The surface covered by this nanobody was almost entirely helical, with acidic side chains lying beside aliphatic and aromatic ones. It belonged to a HEPN domain-containing protein from Nitrososphaerota.

Target sequence: MAEAHENGYSIHFAHYAGKLEQHLRKNGISCHDADLIIEESSVLYFEKLYSSGSKISKLLKRYDPAQIFAESATKAIERHLPEAKDTFGSYSEIANCIK

Starting nanobody: QVQLVESGGGMVQPGGSLRLSCAASGFTFSSYLMSWVRRAPGKGPEWVSTIRRRGDFSSYADSVKGRFTISRDNAKNTLYLQMNSLKPEDTALYYCATIDPRRRPTAEHWGQGTQVTVSS

All structures and outcomes described here were computed predictions, and none was measured in an experiment. Each trial mutated the current lead, the best nanobody up to that point, and was compared with it. Residues are numbered sequentially along each chain, not by an antibody scheme.

## Trial 1: R102E

R102E reversed a charge in CDR3. The starting design had no reliable pose, so the arginine's partners were unknown. Predicted affinity fell, and the mutation was dropped. The pose remained uncertain, although repulsion between glutamate and the target's acidic residues was a possible cause.

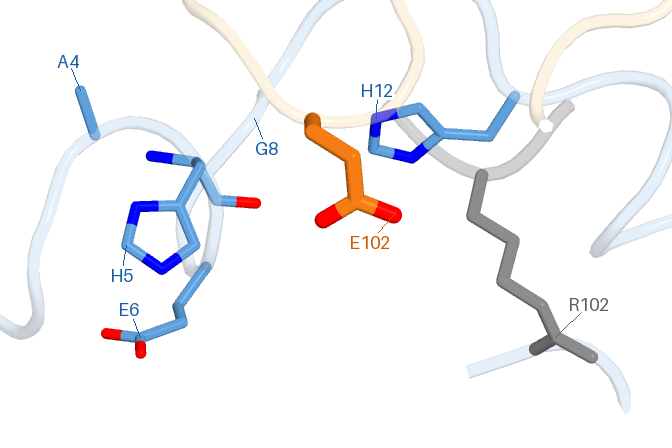
R102E near target H5, E6 and H12, with the old binder laid onto the new pose, the old side chain gray, the new one orange and target residues blue. Here and below, any dashes link polar atoms that lie close in one sampled model; the text goes by what most predictions agree on, which may be fewer bonds.

## Trial 2: F57Q

F57Q exchanged an aromatic ring in CDR2, also without known partners, for a polar amide. The variant was a poorer predicted binder and was set aside. Neither design docked convincingly, so no contact explained the loss.

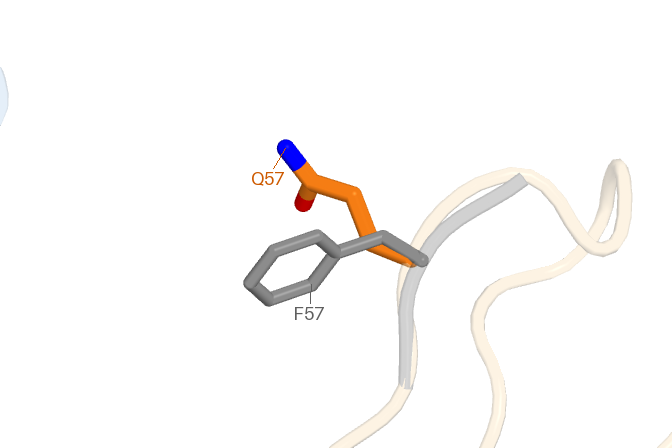
F57Q, with the old binder laid onto the new pose and no target residue close enough to draw.

## Trial 3: R53G and R102Y

R53G in CDR2 and R102Y in CDR3 removed two arginines whose contacts were undefined. Together they were predicted to diminish binding, and the starting design remained the current lead. Losing positive charge may have mattered against an acidic surface, but the pose was unresolved and neither mutation could be blamed alone.

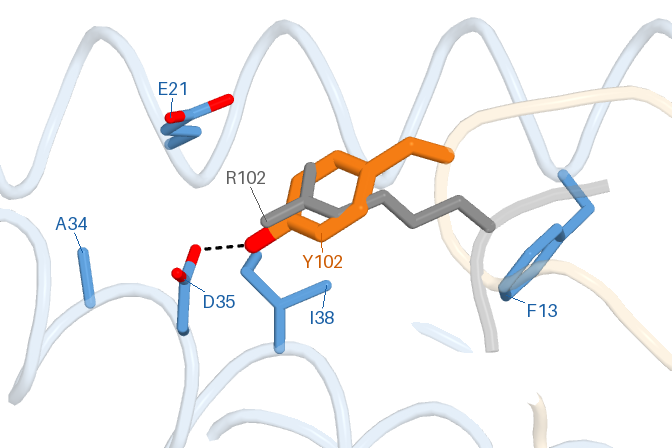
R102Y with target F13, E21, D35 and I38.

## Trial 4: R104Q

R104Q replaced another CDR3 arginine of uncertain placement with a neutral but still long side chain. It was predicted to be tolerated, with no gain, and was not retained. The complex stayed ill defined, and the result suggested that charge mattered little here.

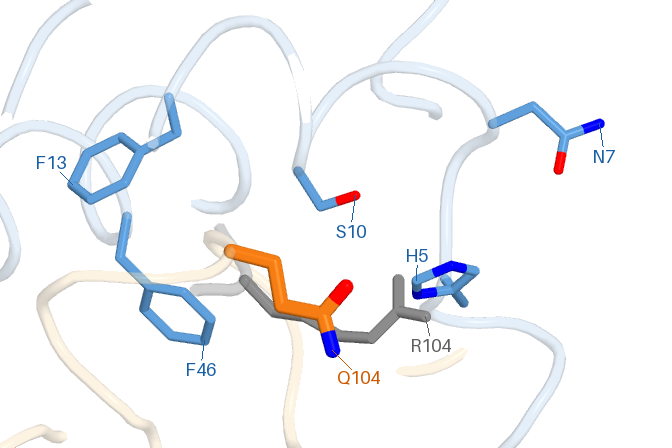
R104Q with target N7, S10, F13 and F46.

## Trial 5: P105L

P105L put leucine in place of the neighboring CDR3 proline, which likewise had no assignable contacts. Predicted affinity was essentially unchanged, and proline stayed. Without a dependable pose, there was no structural explanation.

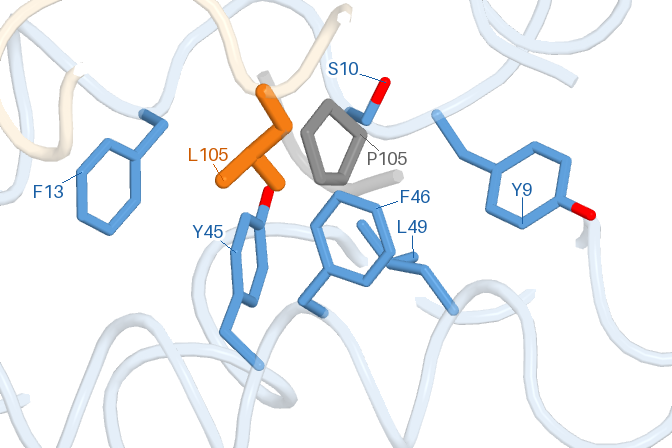
P105L with target F13, Y45, F46 and L49.

## Trial 6: R104G

R104G removed the side chain of the still unplaced CDR3 arginine altogether. This was predicted to boost binding, and the variant became the current lead. A defined pose emerged, in which G104 only grazed target S10 and F46. Since glutamine had made no difference, the benefit probably came from reduced bulk or greater backbone freedom.

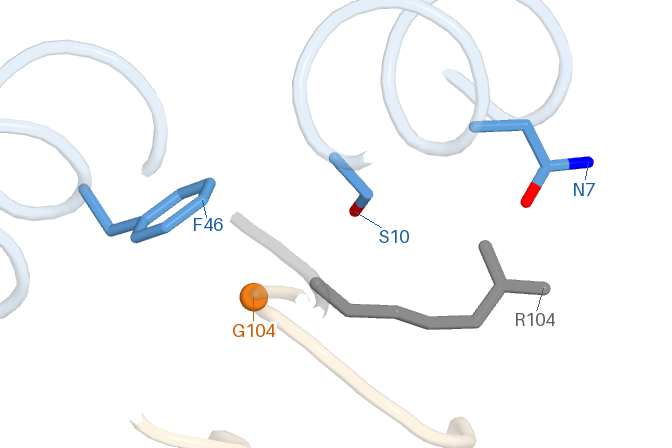
R104G with target N7, S10 and F46.

## Trial 7: R102Y

R102Y was next made alone. In the current lead, R102 formed salt bridges with target E21 and D35 and rested against I38. The predicted effect was neutral, so the lead was unchanged. Tyrosine hydrogen-bonded to target D35 and preserved the I38 contact, which plausibly compensated for the lost ion pairs.

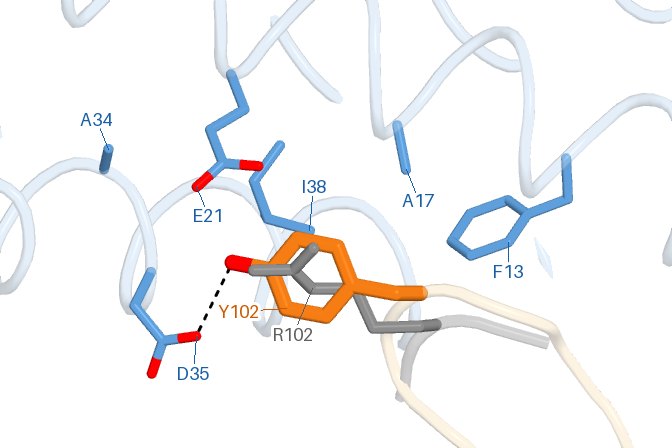
R102Y with target A17, E21, D35 and I38.

## Trial 8: S58A

S58A deleted the hydroxyl of a CDR2 serine that had no persistent contact with the target. Predicted affinity held level, and serine was kept. Alanine found no stable partner either, consistent with a position that contributed little to recognition.

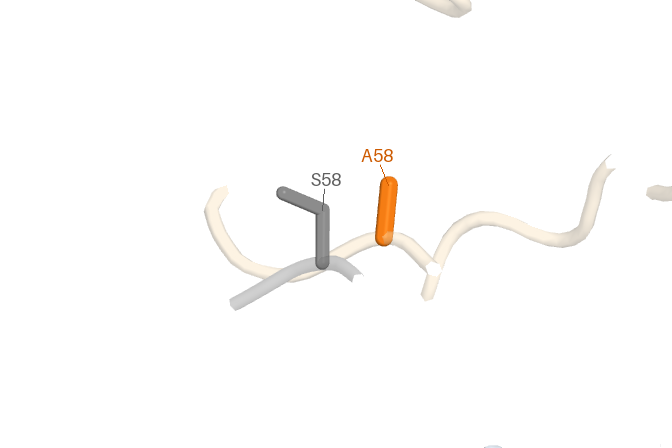
S58A, with no target residue near enough to draw.

## Trial 9: L33V

L33V shortened a CDR1 side chain that lay against target E39 and V43. Predicted affinity rose sharply, and the mutation was carried forward.

Valine kept both contacts, and the differences appeared elsewhere. Binder S35 and V37 now met target F46, and binder P45 met target Y50, while binder F57 lost touch with target V43. The smaller residue may have let the nanobody settle so that its framework could reach the two aromatic rings.

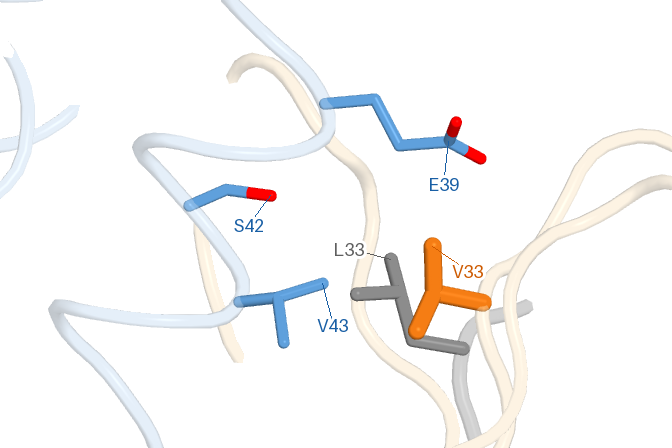
L33V with target E39, S42 and V43.

## Trial 10: S59W and R102Y

S59W replaced a CDR2 serine that hydrogen-bonded to target E47, while R102Y replaced the CDR3 arginine paired with target E21 and D35. The combination was predicted to be advantageous, and both mutations entered the current lead.

W59 lay against target E40 and V43, and Y102 again hydrogen-bonded to target D35 and contacted I38. Binder R52 exchanged its packing against target E39 for a salt bridge. Meanwhile, binder V33 lost contact with target V43, and binder T50 lost a hydrogen bond to target E47. The broad indole may have buried more surface than serine could. However, S59W was never tested alone, and R102Y had been neutral only in an earlier lead, so the credit belonged to the pair.

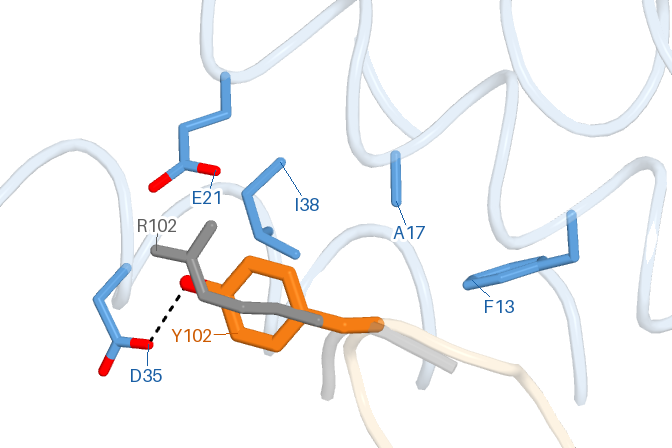
R102Y with target F13, A17, E21, D35 and I38.

## Trial 11: F57R

F57R introduced a positive charge where the CDR2 phenylalanine leaned on target R79. The variant was neither a better nor a poorer predicted binder and was not adopted. Arginine still touched target R79 and added a salt bridge to target E40, but repulsion between the two arginines probably offset that attraction.

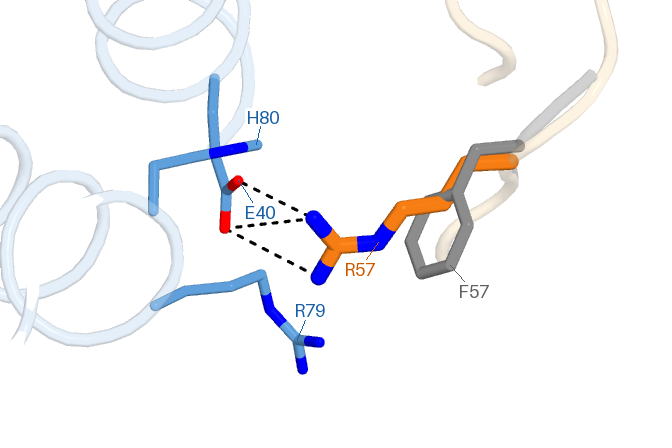
F57R with target E40, R79 and H80.

## Trial 12: R52H

R52H altered the CDR2 arginine that formed a salt bridge with target E39. The mutation was predicted to be severely damaging and was rejected. The nanobody could no longer be placed reliably. Histidine, shorter and mostly uncharged at neutral pH, presumably could not sustain an ion pair that helped anchor the complex.

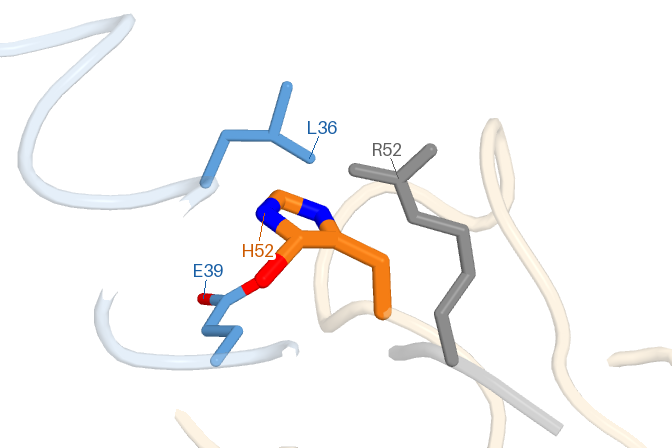
R52H with target L36 and E39.

## Trial 13: T50I

T50I changed a CDR2 threonine that sat against target V43. The predicted effect was positive, giving a new current lead. Isoleucine retained that contact, while binder R52 gained packing against target E39 and binder P45's framework contacts were joined, from CDR3, by P105 against target Y45. Threonine had already lost its hydrogen bond to target E47, so a fully nonpolar branched side chain probably suited the nearby valine better.

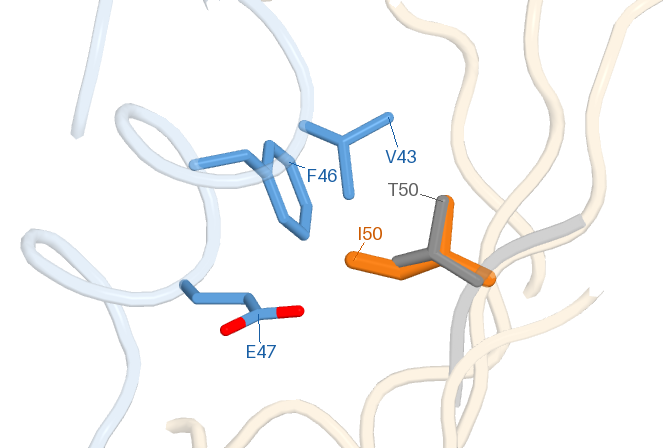
T50I with target V43, F46 and E47.

## Trial 14: I99F

I99F enlarged a CDR3 residue nestled against target S42 and F46. Predicted affinity fell steeply, and isoleucine was retained. No trustworthy pose remained from which to read new contacts. The likeliest inference was that a rigid ring did not fit the space isoleucine had occupied against the helix.

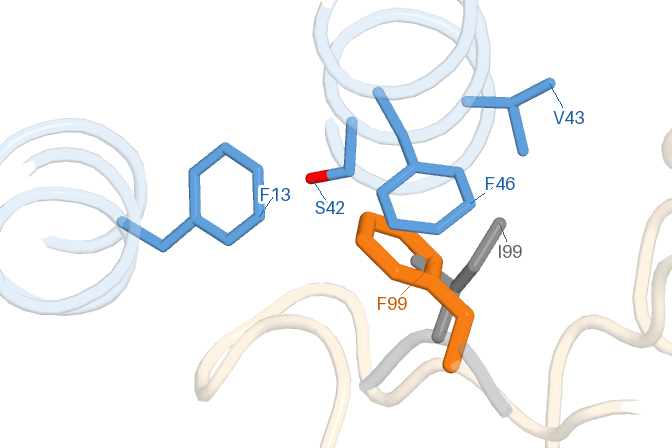
I99F with target F13, S42, V43 and F46.

## Trial 15: G104Y

G104Y placed a large ring at the CDR3 glycine, which by then only brushed target F13. It was predicted to diminish binding and was discarded. Tyrosine packed against target F13 and Y45, but binder I99 lost its contact with target S42. Bulk here may have displaced the loop, in keeping with glycine's advantage over arginine and glutamine.

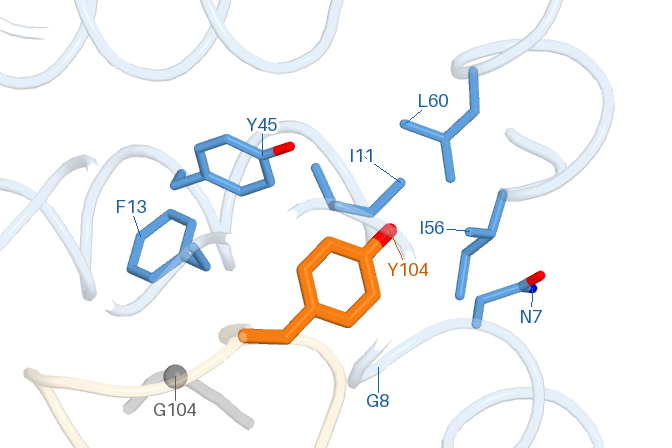
G104Y with target I11, F13, Y45 and I56.

## Trial 16: S35I and A97Y

S35I in CDR1 and A97Y in CDR3 enlarged two residues facing target F46, which the serine contacted and the alanine scarcely reached. The predicted effect was strongly negative, and neither was kept.

Both new side chains met target F46, and binder V33 regained target V43. However, framework residues V37 and W47 lost their hold on target F46, and the backbone hydrogen bond between binder W47 and target Y50 disappeared. The added bulk seemed to wedge the framework away, although the share of each mutation was unknown.

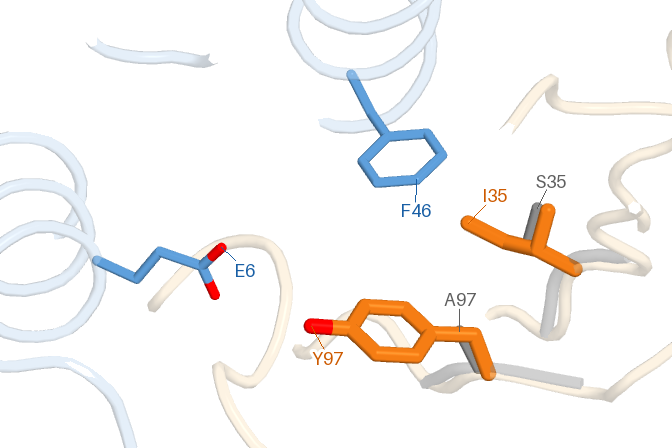
A97Y and S35I with target E6 and F46.

## The final design

The best design was the lead from trial 13, carrying L33V, T50I, S59W, R102Y and R104G. It was a far better predicted binder than the start, with a confidently modelled interface.

Final sequence: QVQLVESGGGMVQPGGSLRLSCAASGFTFSSYVMSWVRRAPGKGPEWVSIIRRRGDFSWYADSVKGRFTISRDNAKNTLYLQMNSLKPEDTALYYCATIDPYRGPTAEHWGQGTQVTVSS

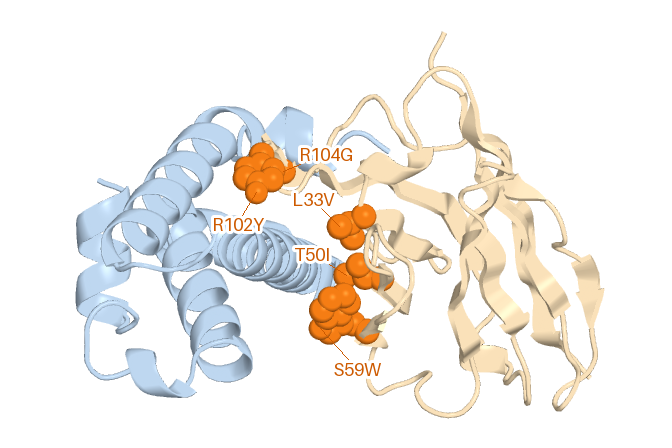
The whole final complex, with the target pale blue, the binder pale orange and the side chains that differ from the start as orange spheres.

## What the target wanted from a binder

At the target's acidic patch, the predictions favored long, positive side chains: binder R52 paired with target E39, and binder R53 with target D35 and E39. Binder position 102 accepted arginine or tyrosine, both able to engage target D35.

Along the adjoining nonpolar stretch, they favored a close hydrophobic fit. Binder I50 and W59 covered target V43, and binder I99 fitted against target S42 and F46. Framework residues V37, P45, W47 and W110 gathered around target F46 and Y50.

The predictions also favored compact binder residues around these contacts: valine at 33, glycine at 104, and the serine and alanine pair at 35 and 97. They disfavored histidine at 52, phenylalanine at 99 and, in the poorly defined starting complex, glutamate at 102 and glutamine at 57. Larger side chains were predicted to be a poor trade when their new contacts came at the expense of the packing around target S42 and F46.